Interviewer: The target is GspS, the type II secretion system pilot lipoprotein from Enterobacterales: MGNKLNLLVRTTSLFLVVAMAGCQNPQLTERQKTMSLNEQYNQLASVVAATKYLKYKCSRSDLPADSVIMKTANRVAVQKGWHSLSTEELVKHSDDIYHRLTKDSTQEQIKCNDFNRQLRKFINEL

The starting binder is a nanobody, numbered sequentially rather than by an antibody scheme: QVQLQESGGGLVQPGGSLRLSCAASGSTSSIFQMGWYRQVPGKERELVATIYSFGFTAFADSARGRFTISRGNAKNTVYLQMNNLKPEDTAVYYCWSRSRGPSGRETWGQGTQVTVSS

The predicted pose of the binder on its target:
Amino acid sequence: MGNKLNLLVRTTSLFLVVAMAGCQNPQLTERQKTMSLNEQYNQLASVVAATKYLKYKCSRSDLPADSVIMKTANRVAVQKGWHSLSTEELVKHSDDIYHRLTKDSTQEQIKCNDFNRQLRKFINEL
Amino acid sequence: QVQLQESGGGLVQPGGSLRLSCAASGSTSSIFQMGWYRQVPGKERELVATIYSFGFTAFADSARGRFTISRGNAKNTVYLQMNNLKPEDTAVYYCWSRSRGPSGRETWGQGTQVTVSS
């Protein structure tokens, strides 16, 4: 029973939460406003960092320029009602996370497999 | 300094389930990722599952689809839910963490035995 439902549940799902929460009017905006600014930065910066990891470490050369990845993340943030994010700070957070992903001891192939699955919806927005 | 305390190991029949817990204490704000490794005597420790501080997860192929990893409400406890256990899952399971910072200091728990046997 290793289906897509297990992946969705396991991720708690930074990407799934973004997708499910991000489509609607003031109700979604109000819920998303309860998420702290630090959590907003962490959520988006990790998506950017993991997408760059796929691009540079997992042979996903089909993925676009880093500026396009960042622009897409900013658009998703606006859709979620997150209007207080500084692009400069988001770049700094994503670069830190990316750097640490390249240095952690988890095997590259394992990260490539699981990040490809976890990022599918974000990649479709690129 | 971070300390890790595992619990939840034991003996289970094939097809059964176990849930491992790992509680972190000490300088836990520095943790970048936590997870589980396992070791069969005579072999190297191997990754089972990890969860990053930003919520992403990763699994060894042998665990993907059968195991899930999650973080507790206090965020300093990590759970490994192991379903559909097989004899080859028999090993000592170690909780593990890696800190932020340039060195990326690792910390290991004492280990908890999981035995899958009829």

Where does it sit?

Designer: On a mostly helical surface, including target S46, A50, I97, R100, L101 and D114 to L119, plus the D104–T106 loop. The nanobody's CDR2 supplies much of the contact, helped by CDR1, CDR3 and the framework. All structures and binding effects here come from computation, not measurement.

Interviewer: The first trial is R98I+G101P, in CDR3. What do those residues touch?

Designer: R98 rests against target D104, and G101 makes a backbone hydrogen bond to target R100. Predicted affinity falls sharply. Neither new residue keeps a steady contact, and proline may restrict the loop's shape.

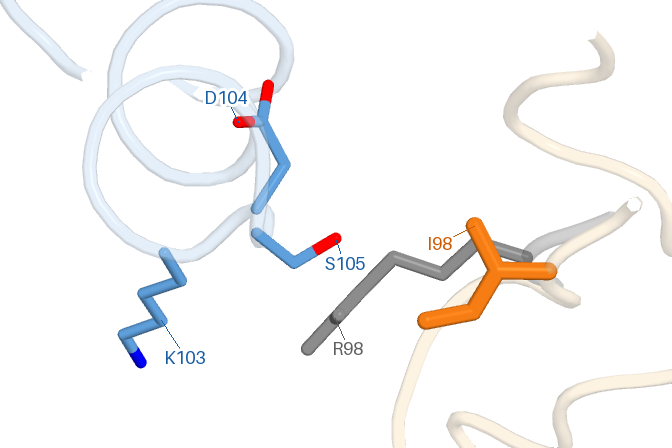
R98I near target K103, D104 and S105, with the old side chain gray, the new one orange and the target blue. Dashes in these pictures mark polar contacts in a single prediction; the discussion ignores those that don't recur across predictions.

Interviewer: What about F32P+R98P?

Designer: F32, in CDR1, lies against target R100, and R98 against target D104. The pair is predicted to be harmless, but no gain, so the incumbent stays. P32 only grazes the target and P98 loses contact, while binder F56 picks up target S46 and V47. The R98 contact seems dispensable.

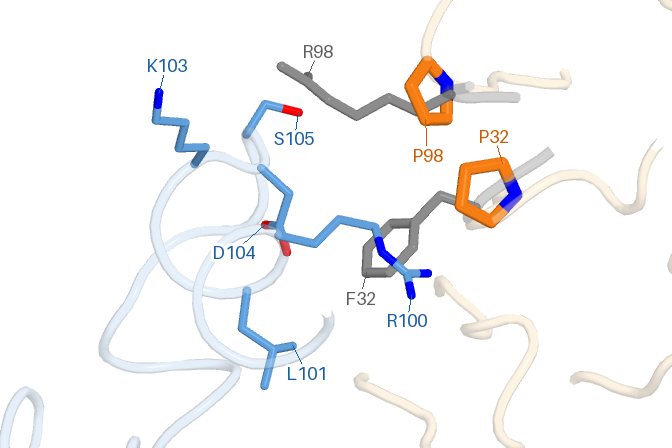
F32P+R98P near target R100, L101 and D104.

Interviewer: And T57Y+R98H+R100W?

Designer: T57, in CDR2, hydrogen-bonds through its backbone to target Q118. R98 touches target D104, and binder R100 brushes target R100. Predicted affinity increases, making this the incumbent. Y57 keeps the bond and adds packing on Q118, H98 skims D104, and W100 lies against target R100. Shedding two positive charges near that arginine may help, though no replacement is isolated.

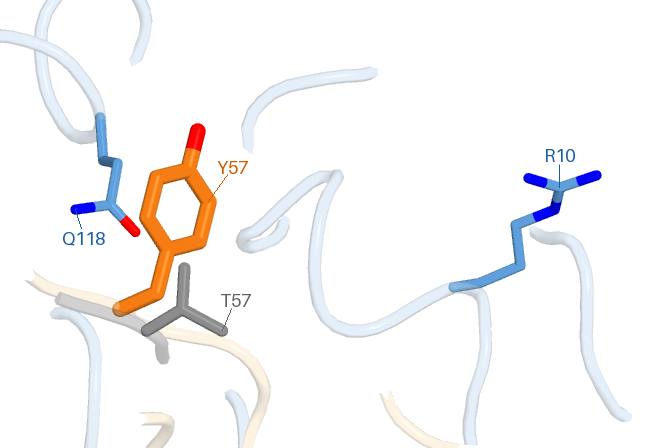
T57Y beside target R10 and Q118.

Interviewer: How does Y57T+A58L fare?

Designer: Y57 holds target Q118, and A58 sits against target I110 and D114. The variant ranks far lower. L58 reaches target T106 and K111 too, but the pose shifts, breaking the bonds from position 57 to Q118 and from binder Q33 to T106. Threonine was at 57 originally, so leucine's bulk is the likelier cause.

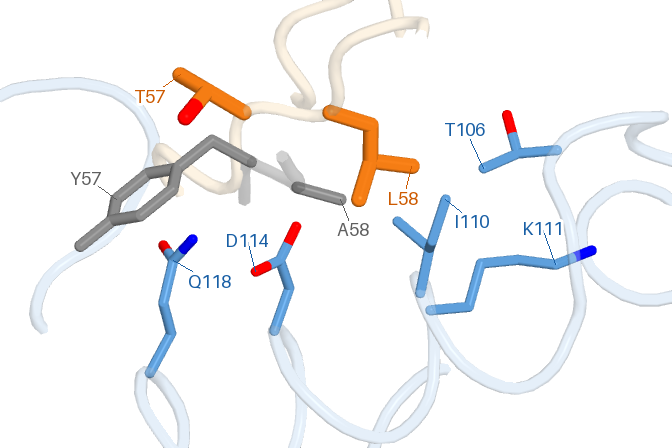
Y57T+A58L among target T106, I110, K111, D114 and Q118.

Interviewer: What happens with T50V+S53P+F54L+Y57N, all in CDR2?

Designer: T50 grazes target T106, S53 has no steady partner, F54 nestles against target S46 and I97, and Y57 holds target Q118. Predicted affinity drops steeply, and the binder cannot be placed reliably. Losing the ring at 54 or stiffening the loop could each contribute.

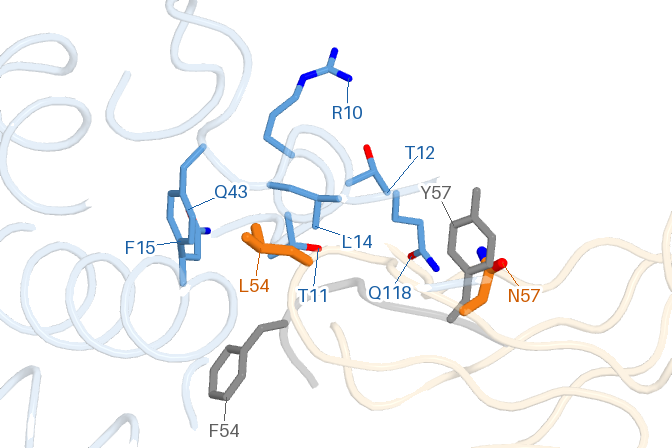
F54L+Y57N overlaid on the earlier pose, near target Q43 and Q118.

Interviewer: And F54Y+Y57I?

Designer: Again F54 starts on target S46 and I97, and Y57 on target Q118. This is predicted to be very harmful. Y54 keeps both partners, and I57 keeps the backbone bond while losing the packing. The contacts don't explain so large a loss, though the added hydroxyl may fit poorly.

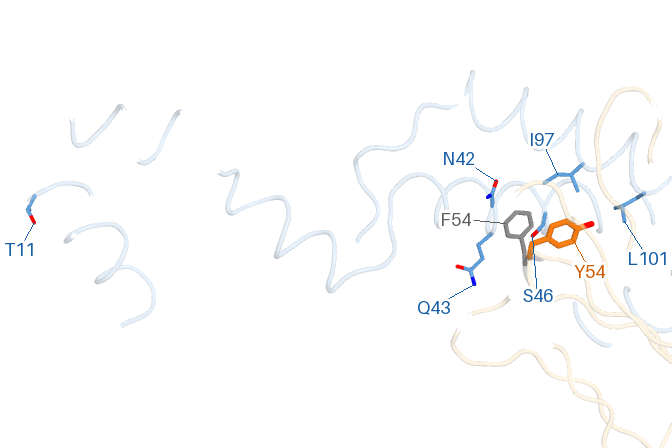
F54Y near target Q43, S46, I97 and L101.

Interviewer: What does Q33E+F54N+Y57M do?

Designer: Q33 hydrogen-bonds to target T106, while F54 and Y57 have the partners just described. The combination is predicted to diminish binding greatly, and no dependable pose emerges. Plausibly, asparagine cannot replace a hydrophobic ring, and E33 brings negative charge near target D104.

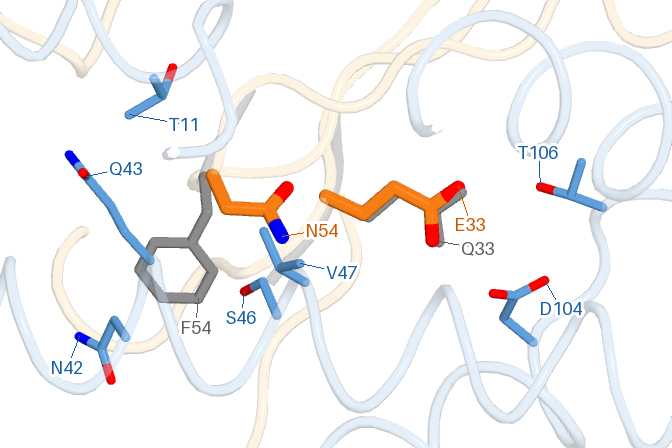
Q33E+F54N overlaid on the earlier pose, near target S46, D104 and T106.

Interviewer: Next is Y57T+H98E.

Designer: Y57 both bonds to and leans on target Q118, and H98 just reaches target D104. Predicted affinity rises, and both replacements carry forward. T57 retains the backbone bond. E98 forms a salt bridge with target R100 and hydrogen-bonds to target S105, including its backbone. Those new interactions probably drive the gain, since a carboxylate suits both an arginine and hydrogen-bond donors.

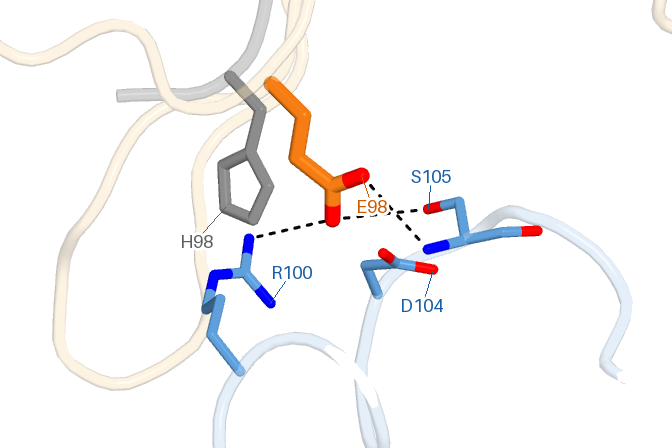
H98E beside target R100, D104 and S105.

Interviewer: What about F54V+G55T+T57Q+E98Y?

Designer: F54 covers target S46 and I97, G55 skims target Q118, T57 bonds to it, and E98 links target R100 and S105. The design ranks much lower and adopts a different pose. V54 meets target Q43 instead, Q57 loses the backbone bond, and Y98 merely rests on R100. Several anchors go together, which likely explains the move.

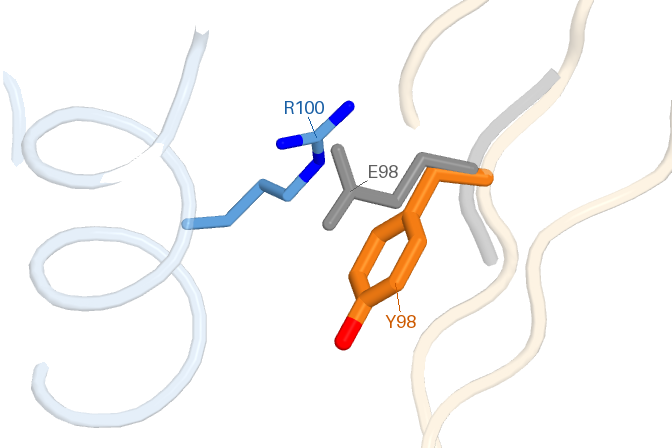
E98Y near target R100, with the old binder overlaid on the new pose.

Interviewer: And F32Y+Y52S?

Designer: F32 now touches target R100, L101 and D104. Y52, in CDR2, contacts target L101 and F115 and hydrogen-bonds to D104. Predicted affinity decreases drastically, with no trustworthy placement. Serine is probably too short to do both of tyrosine's jobs, though Y32 may contribute.

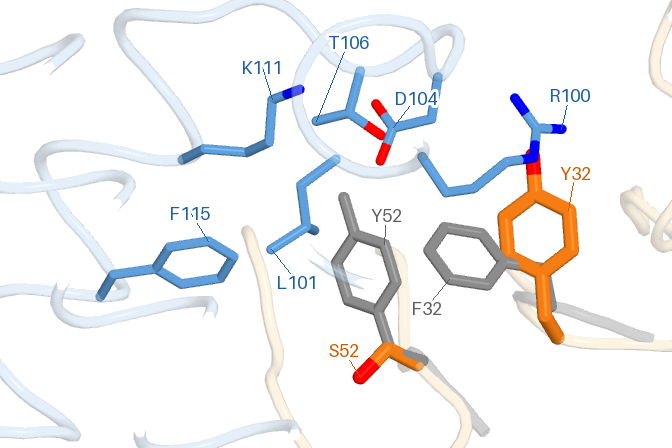
F32Y+Y52S overlaid on the earlier pose, near target R100, L101, D104 and F115.

Interviewer: How about T50Y+G55D+T57R?

Designer: T50 lightly touches target T106, G55 lightly touches target Q118, and T57 has its backbone bond there. The predicted effect is severely harmful, and the pose is uncertain. All three residues grow, so crowding is one possibility.

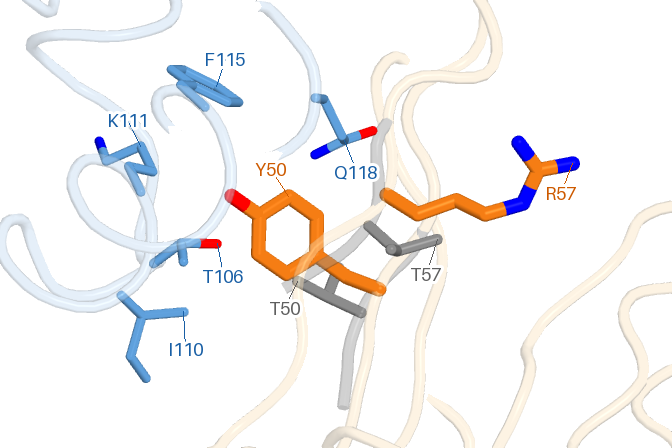
T50Y+T57R near target T106, I110, F115 and Q118.

Interviewer: What comes of E98R+W100K?

Designer: E98 pairs with target R100 and S105, and W100 lies across target I97 and R100. Predicted affinity falls. In a different pose, R98 touches target I110 and K100 forms a salt bridge with target D104. That bridge apparently cannot repay the lost interactions.

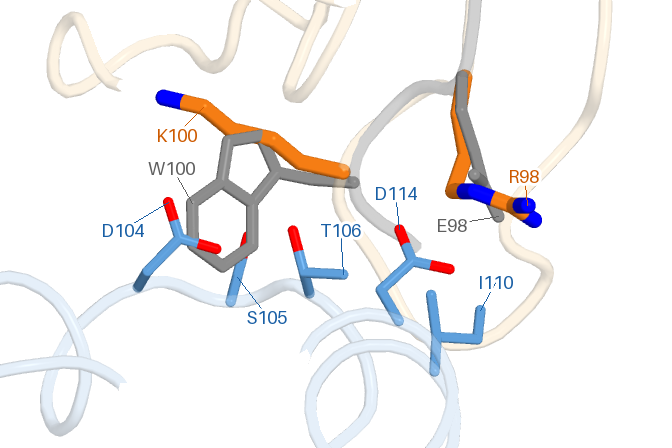
E98R+W100K near target D104, S105 and I110, with the old binder overlaid on the new pose.

Interviewer: And W100R+G101D+G104Q+R105A, in CDR3?

Designer: W100 rests on target I97 and R100, G104 grazes target R100, and G101 and R105 have no steady partners. This set is predicted to boost binding and becomes the incumbent. Binder R100 makes a backbone bond to target R100, D101 brushes it, and Q104 and A105 hold no steady contact. Binder P102 now leans on that arginine, and Q33 gains a bond to target D104. The loop may settle better or benefit from being less positive, but the credit cannot be divided.

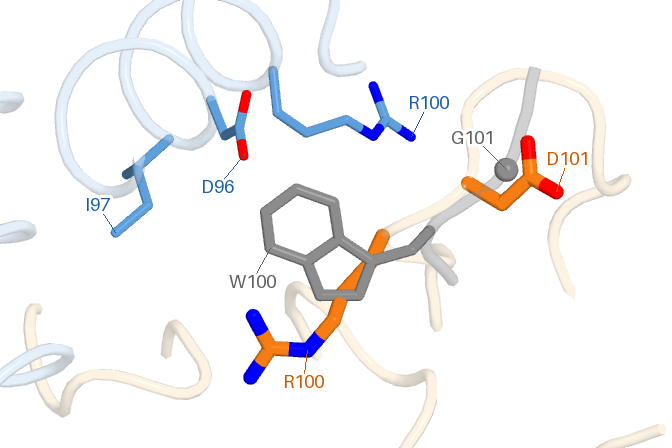
W100R+G101D near target D96, I97 and R100.

Interviewer: What about Q33R+T57R+E98R+R100K?

Designer: Q33 bonds to target D104 and T106, T57 to target Q118, E98 to target R100 and S105, and binder R100 to target R100. The variant ranks far lower. R33 gains a salt bridge with D104, and R57 and K100 keep their backbone bonds, but R98 has no steady contact. Losing the glutamate's network likely matters, as may the added positive charge.

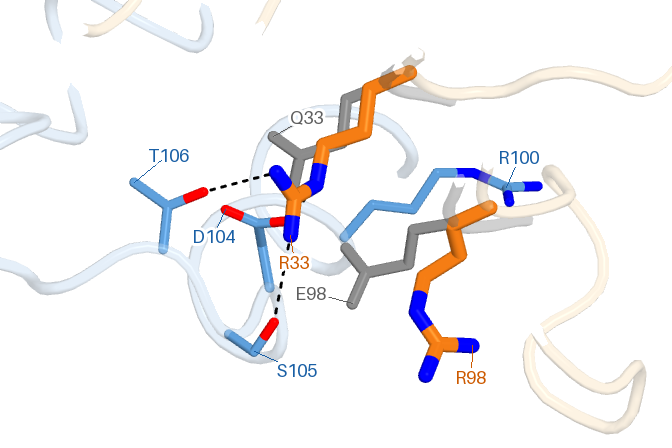
Q33R+E98R near target R100, D104, S105 and T106.

Interviewer: And Q33N+F56L+T57R+E98R?

Designer: Q33, T57 and E98 start as before, and F56 sits among target A50, F115, Q118 and L119. Predicted affinity decreases sharply. N33 loses its hydrogen bonds, L56 loses A50 and L119, and R57 keeps only the backbone bond. R98 pairs with target D104 but sits close to the like-charged target R100. Shorter side chains and repulsion could both cost something.

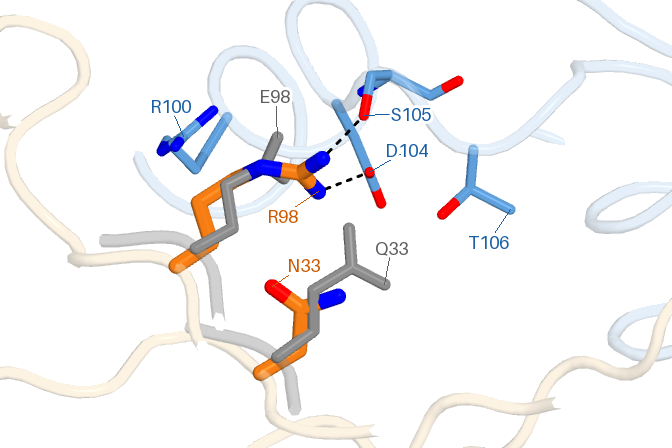
Q33N+E98R near target R100, D104, S105 and T106.

Interviewer: How does Y52W+F56W+S99H do?

Designer: Y52 touches target L101 and F115 and bonds to D104, F56 occupies its hydrophobic patch, and S99 makes a backbone bond to target R100. This is predicted to diminish binding greatly. The pose shifts, W52 keeps its packing but loses the bond, and W56 and H99 have no steady contact. Tryptophan may be too large here.

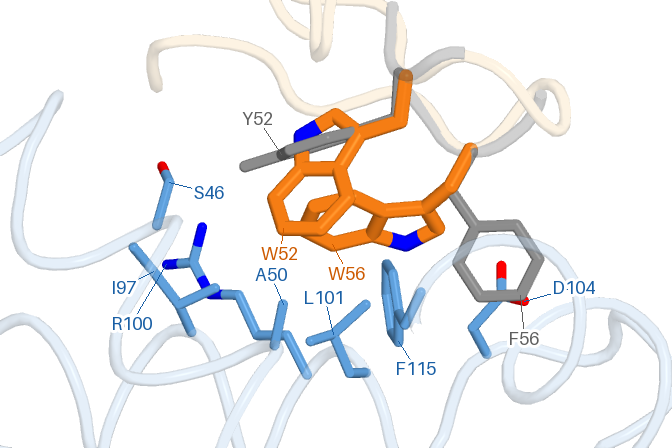
Y52W+F56W near target A50, L101, D104 and F115, with the old binder overlaid on the new pose.

Interviewer: Which design is best overall?

Designer: The incumbent, which ranks far higher than the start and has a confidently predicted interface. Positions 57 and 100 have reverted, so its net replacements are R98E+G101D+G104Q+R105A: QVQLQESGGGLVQPGGSLRLSCAASGSTSSIFQMGWYRQVPGKERELVATIYSFGFTAFADSARGRFTISRGNAKNTVYLQMNNLKPEDTAVYYCWSESRDPSQAETWGQGTQVTVSS

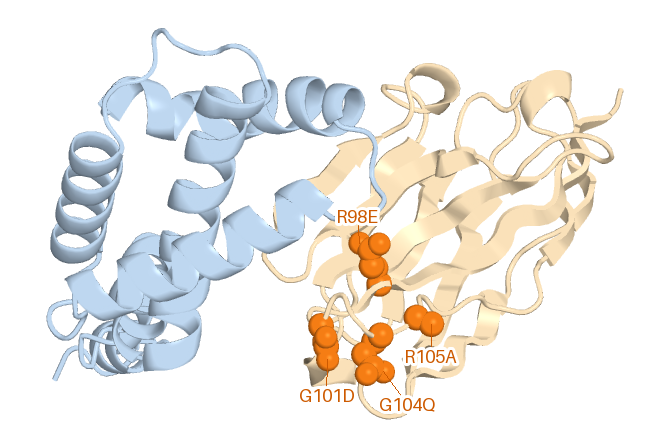
The final complex, with the target pale blue, the binder pale orange and side chains that differ from the start as orange spheres.

Interviewer: What does this target want from a binder?

Designer: The predictions favor three aromatics in CDR2: Y52 spanning target L101, F115 and D104, F54 on target S46 and I97, and F56 among target A50, F115 and L119. They favor glutamate at 98, facing target R100 and S105, and glutamine at 33, reaching target D104 and T106. A small residue at 58 seems to let the neighboring backbone bond to target Q118 and D114, with binder R64 adding a salt bridge to D114.

They argue against resizing those aromatics, adding bulk at 58, or trading E98 for arginine. Since every trial combines replacements, each single-position preference remains an inference.